The binder covered a surface of the phosphohistidine phosphatase SixA made mostly of loops. At one end lay a cluster of histidines and basic side chains, in the middle a patch of leucines and prolines, and at the other end a loop mixing acidic, nonpolar and basic residues.

Target sequence: MKLYLVQHGEAKREEEDPARPLTDKGREEARRIARYIAKAGVSVDKILHSGKLRAAQTAEIMAEALSPRGGVEQADGLDPLADPQIWADRLRTLKEDLMLVGHLPHLSRLASLLLTGRTDLEPIKFRMAGVVCLERDESGKWSLLWAIRPELVA

Starting design, a 70-residue minibinder: SEAEEALRKRIDRVTEEIMAEYRDEIERIFEEFRKQNPDISEADLRRQYEEYVRDVREDVRDEVKEKLEQ

Predicted complex (target, then binder):
């Protein structure tokens, strides 16, 4: 199965807007990356997000390009300080290709846990609106396939 | 009010304690990035580091605030 980890796009500061929606720049970056990966043939069965507005908005932008059959839903365990073991356990048996839209440090610790067995190794530098693709093989071993960020796609 | 200011200060303090625990990990990320990109200017590297830390801090602070205001 393939797992796509996405840090939400750039969001407004709390002082500007307490709901912290995406900025115009954050939306543009998310749309650019979403179109790129869709054109490259990326397909997911469902997109899940933390429920924070900035994550939900990023997920909807991804869905506009990827048209996931299972749609977009909020899921527990994707908040910034969530225990990465929650999703590591869920992902052990899932067969569907998923996109998870969330936050740091959680996404970094989840990726570290899947790839290395430890939460405190930082094998991947996340970028807002960037996409990290991991794959679990039939033996349950996780590998990094690729990572892409908005500045790589013009 | 004094109560609102005290809560704000507590939110900021807890946020920075969590950020301090994460800071060594962030520094290792950027040291590895520098090694892989030896031609990057120090100004560009510092700008990227500060942006990354700020983004993480904002997400952490938001979570801390939600927990403490319950």
């Amino acid at each position: 199965m393939k797992l796509y980890l996405v840090q939400h796009g750039e969001a407004k500061r709390e002082e500007e807007d307490p709901a912290r929606p995406l900025t115009d720049k954050g939306r543009e970056e998310a749309r650019r990356i979403a179109r790129y990966i869709a054109k490259a043939g990326v397909s997911v069965d469902k997109i899940l997000h933390s429920g924070k507005l900035r994550a939900a908005q990023t997920a909807e932008i991804m869905a506009e390009a990827l048209s996931p059959r299972g749609g977009v839903e909020q899921a527990d365990g994707l908040d910034p300080l969530a225990d990465p073991q929650i999703w590591a356990d869920r992902l052990r048996t899932l067969k569907e290709d998923l996109m998870l839209v969330g936050h740091l440090p959680h996404l970094s610790r989840l990726a570290s846990l899947l790839l290395t067995g430890r939460t405190d190794l930082e094998p991947i530098k996340f970028r807002m609106a960037g996409v990290v693709c991991l794959e679990r093989d039939e033996s349950g071993k996780w590998s990094l396939l690729w990572a892409i960020r908005p500045e790589l796609v013009a | 009010s004094e109560a609102e200011e005290a809560l704000r200060k507590r939110i900021d303090r807890v946020t920075e304690e969590i950020m301090a625990e994460y800071r060594d990990e962030i520094e290792r990320i950027f040291e590895e990035f520098r090694k892989q990109n030896p031609d990057i200017s120090e100004a560009d590297l510092r700008r990227q580091y500060e942006e990354y830390v700020r983004d993480v801090r904002e997400d952490v602070r938001d979570e801390v605030k939600e927990k403490l205001e319950q």

Two binder helices made the contacts. Helix 2 presented E58, D59, D62 and E66 to the target's basic cluster, which included R20, K52 and R54, and laid Y52, V56 and V60 against target L104 and L81. Helix 1 ran from target L81 past P105 and R109 to the loop spanning D120 to K125. All structures and effects described here were computed, and none was measured.

## V64F

Swapping in V64F left the binder with weaker predicted binding than the starting design. V64, on helix 2, had only grazed target L81, and with phenylalanine there the binder could not be placed reliably on the target. The large ring may not have fitted beside L81, or it may have disturbed the binder's own packing, but there were no dependable contacts to decide between these readings. Valine stayed.

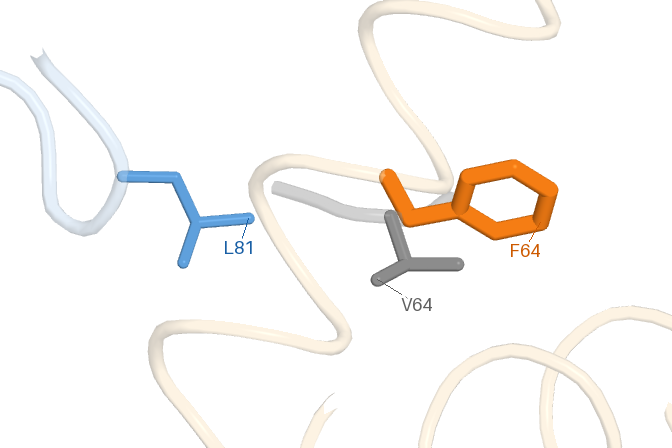
V64F beside target L81, with the old side chain in gray, the new one in orange and the target in blue. These views use one predicted model apiece and draw its polar contacts as dashes; the description keeps to bonds found in a majority of the models.

## D59E+V60S

In silico, the affinity of the D59E+V60S variant declined relative to the starting design. On helix 2, D59 had hydrogen-bonded to target H8, nestled against H8, P80 and H103, and formed salt bridges with R20 and R54. Its neighbor V60 had rested on target L81.

The variant had no trustworthy bound structure. Glutamate keeps the charge but carries it one carbon farther out, which could spoil a closely fitted polar site, while serine gives up nonpolar surface that suits a leucine. Either mutation or both could have been responsible, and neither was kept.

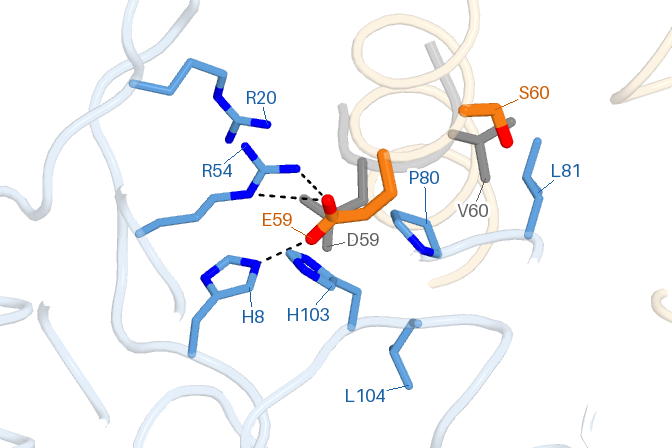
D59E+V60S with target H8, R20, R54, P80, L81, H103 and L104.

## I29V

Checked in silico, I29V looked like an upgrade on the starting design. This helix 1 position leaned on target E122 and K125 both before and after, so the contacts alone did not explain the gain. Valine is isoleucine less one methyl group, and the smaller side chain may have let the helix sit more comfortably against the target loop. The variant became the best design so far.

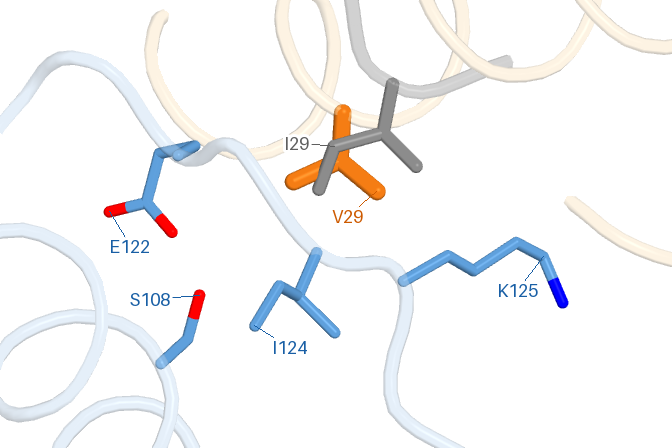
I29V with target S108, E122, I124 and K125.

## D62Y

The D62Y mutation severely compromised predicted affinity for the target. In the best design so far, D62 on helix 2 formed a salt bridge with target R54. Tyrosine lost that pairing and instead lay against target E14 and R20, with a hydrogen bond to the backbone of P18. The new contacts apparently could not replace a negative charge facing the basic cluster, and the ring's bulk may have added to the cost. Aspartate was retained.

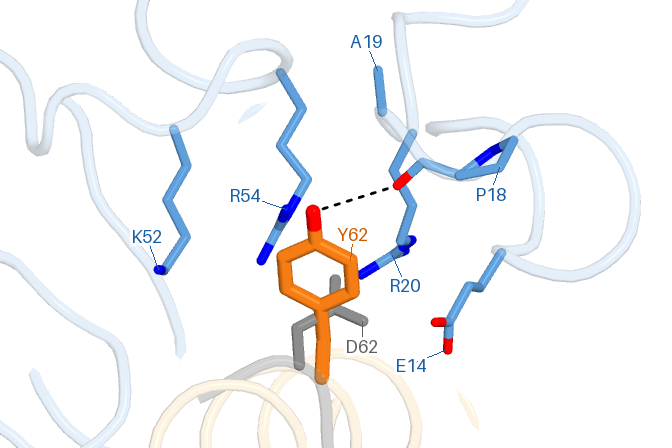
D62Y with target E14, P18, R20, K52 and R54.

## E32N

The binder with E32N was a stronger predicted hit than the best design so far. E32, on helix 1, had made no consistent contact with the target. Asparagine hydrogen-bonded to the backbone of target E122, and binder R28, one turn away, gained a contact with target L121.

An amide can donate a hydrogen bond where a carboxylate cannot. Removing a negative charge near the target's acidic D120 and E122 may also have helped. E32N was carried forward with I29V.

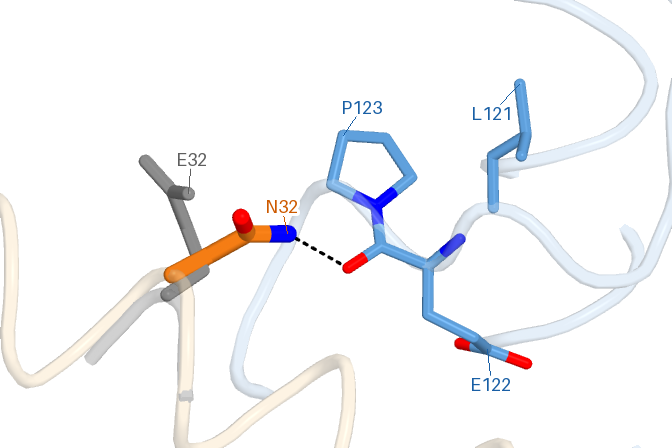
E32N with target L121, E122 and P123.

## I18L

With I18L swapped in, the binder was predicted to bind much like the best design so far. I18 on helix 1 had rested against target L81, whereas leucine only brushed it. The two side chains have the same size and differ in branching. The looser contact seemed to cost little, perhaps because helix 2 also covered L81. The mutation was not adopted.

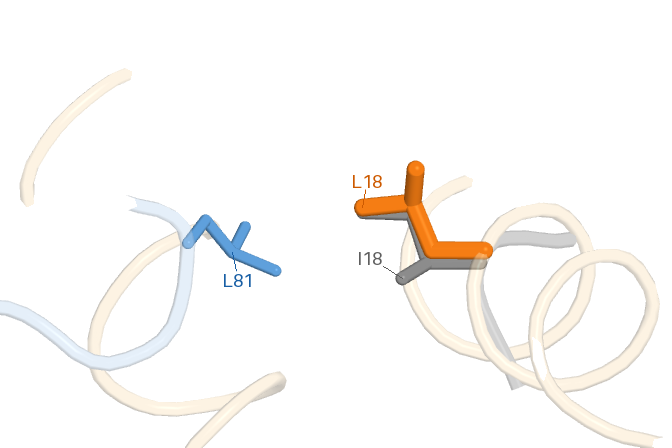
I18L beside target L81.

## V29Y

In silico, the V29Y variant's affinity fell far below that of the best design so far. Valine had touched both E122 and K125 of the target, and tyrosine kept only K125. Other helix 1 contacts went too: R28 with target L121, the N32 hydrogen bond to the E122 backbone, and F33 with target K125. Binder E63 gained a contact with target D79.

The losses on either side suggested that the ring pushed the helix away from the loop. Valine had ranked above isoleucine and tyrosine far below valine, which fitted a site with little room. V29 stayed.

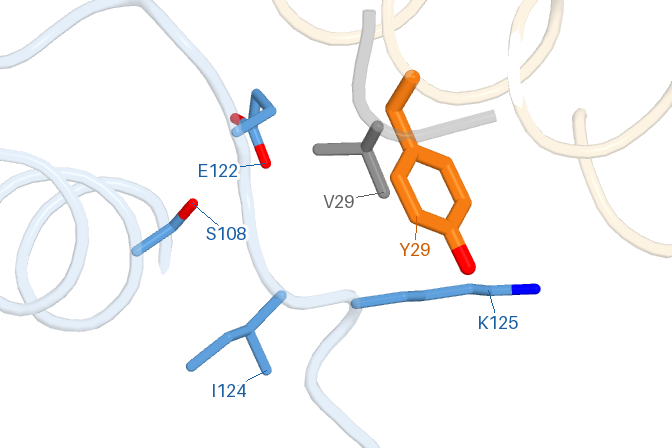
V29Y with target S108, E122, I124 and K125.

## Y52F+E63L

When checked in silico, Y52F+E63L looked like a major downgrade from the best design so far. Both positions are on helix 2. Y52 had lain against target L104 and K125, while E63 had contacted target P80 and L81 and sat near the like-charged D79.

No reliable binding arrangement emerged for the variant. On paper, leucine should relieve the repulsion and suit the nonpolar neighbors, and phenylalanine removes only a hydroxyl, so the size of the loss had no obvious explanation. This variant alone could not assign it to either mutation, and both were dropped.

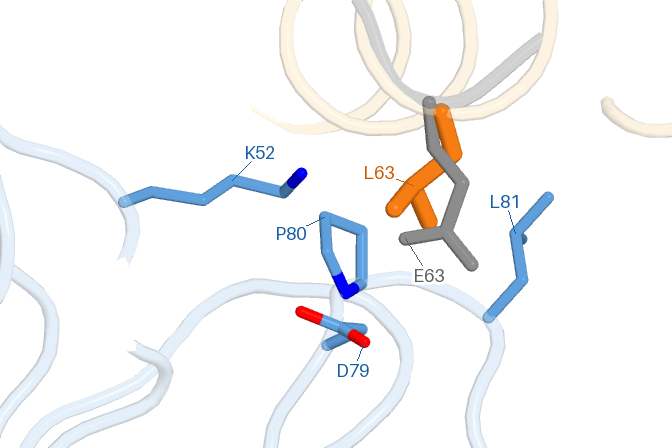
E63L, with the variant laid onto the earlier design's pose, near target K52, D79, P80 and L81.

## D55S

The D55S mutation boosted modelled affinity over the best design so far. D55, on helix 2, had sat against target M128 with no polar partner on the target. Serine kept that contact and added a hydrogen bond to target Q7. A small neutral hydroxyl probably suited this spot better than a carboxylate, which is costly to strip of water beside a methionine. D55S joined I29V and E32N.

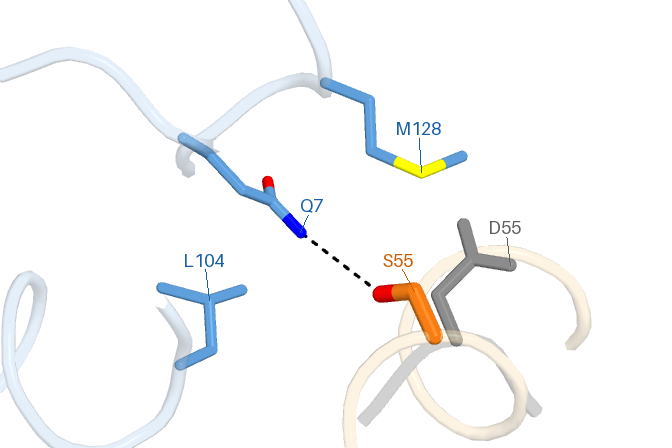
D55S with target Q7, L104 and M128.

## E25L+V56M

The binder with E25L+V56M came out as a stronger computed hit than the best design so far. On helix 1, E25 had formed a salt bridge with target R109 but also pressed against the acidic D120 and E122. Leucine gave up the salt bridge, stayed in contact with R109 and D120, and reached P123. On helix 2, methionine kept the contact V56 had made with target L104 and extended to P105.

Nearby contacts shifted as well. Binder R28 and V29 left target L121 and E122, respectively, for P123, and binder N32 lost a hydrogen bond to the L121 backbone. Less charge repulsion and fuller nonpolar packing were both plausible causes, but the two mutations were not tested separately. Both were carried forward.

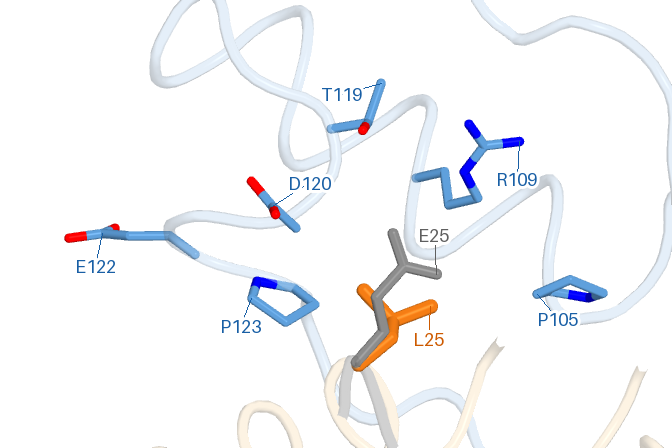
E25L with target P105, R109, T119, D120, E122 and P123.

## N32V

Swapping in N32V left predicted binding about where it was in the best design so far. By this stage N32 only skimmed target L121, E122 and P123, and valine did the same. Binder R28 traded its hydrogen bond to the backbone of target D120 for a salt bridge with E122.

The amide thus seemed dispensable in this background, and the earlier benefit of E32N may have come partly from removing the acid. Asparagine was kept.

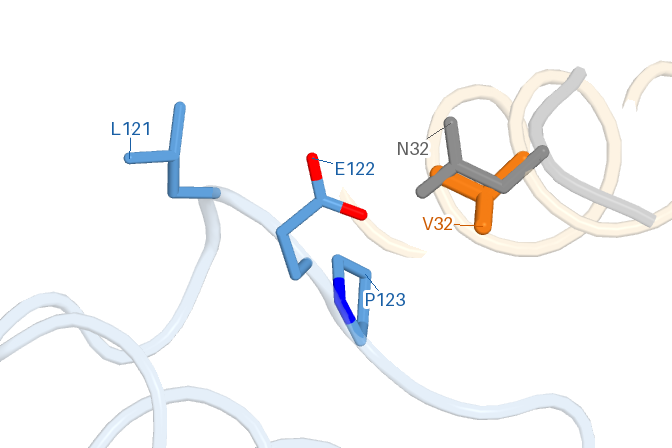
N32V with target L121, E122 and P123.

## K65H

In silico, the K65H variant's affinity was on par with the best design so far. K65, near the end of helix 2, had lain along target E14 and formed a salt bridge with it. Histidine made a hydrogen bond to the same residue. Salt bridges at the rim of an interface often contribute little because water competes for both charges, which may be why another polar partner served as well. Lysine remained.

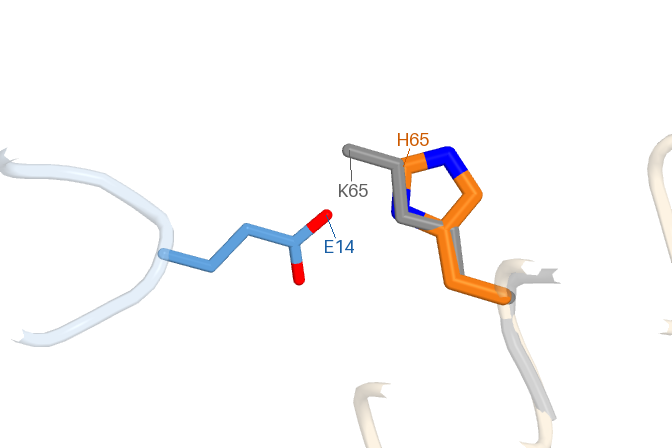
K65H beside target E14.

## Y52F

Checked on its own in silico, Y52F looked like a wash. Phenylalanine preserved the ring's contacts with target L104 and K125 and lost the hydrogen bond that tyrosine now made to target S108. The hydroxyl therefore appeared to add little.

This pointed to E63L as the likelier cause of the loss in Y52F+E63L, although the design had changed in between and E63L was never tried alone. Tyrosine stayed in place.

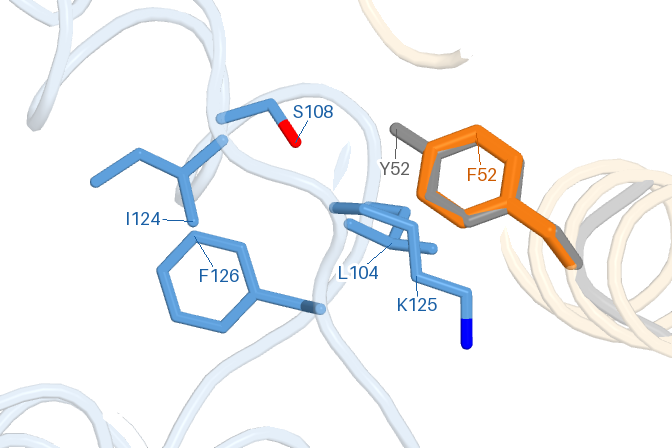
Y52F with target L104, S108, I124, K125 and F126.

## F33Y

The F33Y mutation spared predicted affinity for the target without improving it. At this helix 1 position, either ring leaned against target K125, whose long hydrocarbon stem is a good partner for an aromatic side chain. The added hydroxyl found no hydrogen bond on the target, consistent with the unchanged outcome. Phenylalanine was retained.

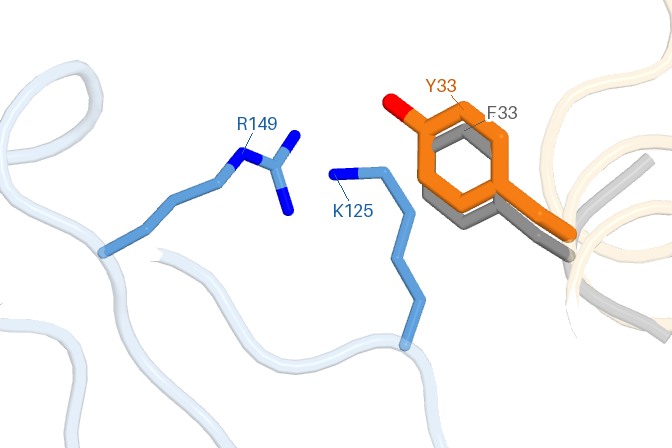
F33Y with target K125 and R149.

## Y22K+D62E

The binder with Y22K+D62E was a far weaker predicted hit than the best design so far. Y22 on helix 1 had covered target P105 and R109 and hydrogen-bonded to R109, whereas lysine kept only P105. Binder L25 moved from target R109 and P123 to L121 and E122, V29 picked up target E122, and R28 lost its bond to the D120 backbone. On helix 2, E62 preserved the salt bridges that D62 made with target K52 and R54, and added packing against K52.

The lost contacts cast more suspicion on Y22K, which removed a ring and put a positive charge near an arginine. A cost from the longer acid could not be excluded, however. Neither mutation was kept.

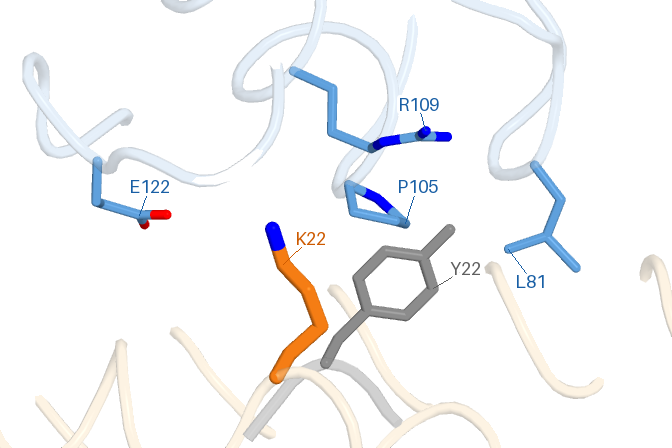
Y22K with target L81, P105, R109 and E122.

## L25K

With L25K swapped in, the design ended up a weaker predicted binder than the best design so far. Leucine had touched target R109, D120 and P123, while lysine lay against D120 and E122 without forming a salt bridge to either. Binder V29 gained a contact with target E122, but Y22 lost its hydrogen bond to target R109, and R28 lost its hold on both the D120 backbone and P123.

Position 25 sits between an arginine and two acids on the target, so a charge of either sign has an unfavorable neighbor. That could explain why the design with leucine ranked above those with lysine or glutamate. L25 stayed.

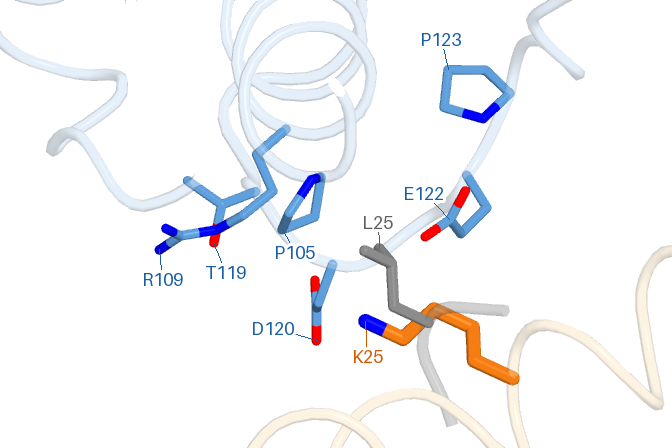
L25K with target P105, R109, T119, D120, E122 and P123.

## The final design

The best design overall carried E25L+I29V+E32N+D55S+V56M. Its predicted binding was far better than that of the starting design, and its interface was modelled with confidence.

Final sequence: SEAEEALRKRIDRVTEEIMAEYRDLIERVFENFRKQNPDISEADLRRQYEEYVRSMREDVRDEVKEKLEQ

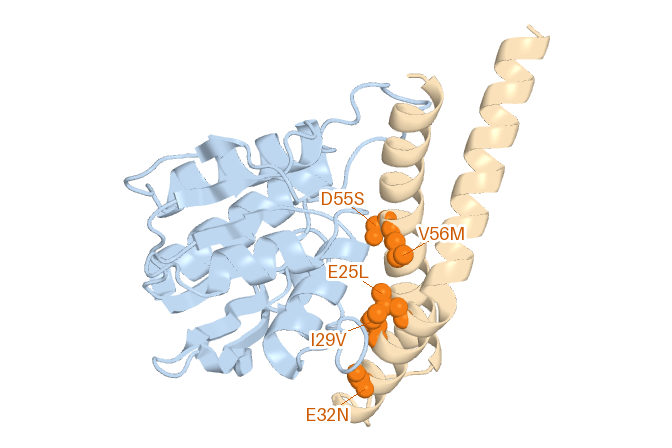
The whole final complex, with the target in pale blue, the binder in pale orange and the side chains that differ from the start as orange spheres.

## What this target wants from a binder

At the target's basic cluster, the predictions favored keeping the acids of helix 2. Binder D59 engaged target H8, H103, R20 and R54, and D62 paired with target K52 and R54, with binder E58 and E66 adding flanking salt bridges. Aspartate was the safest choice at both 59 and 62. Tyrosine at 62 was very costly, and glutamate at either position appeared only in double mutants that ranked lower. Binder V60 and E63, beside target L81, were worth preserving on similarly indirect evidence. Position 55, facing target Q7 and M128, did better with a small neutral serine than with aspartate.

Across the nonpolar middle and the far loop, the predictions favored mostly uncharged side chains matched to the space. The best design had aromatic rings at 22 against target P105 and R109, at 52 against L104 and K125, and at 30 and 33 against K125. It combined leucine at 25 with methionine at 56, and had a small valine at 29 and a neutral residue at 32. The things to avoid were bulk at 29, lysine at 25 and probably at 22, and glutamate at 32.

I18L, N32V, F33Y, Y52F and K65H each left predicted binding about the same, making them the best-supported options for adjusting the binder's other properties.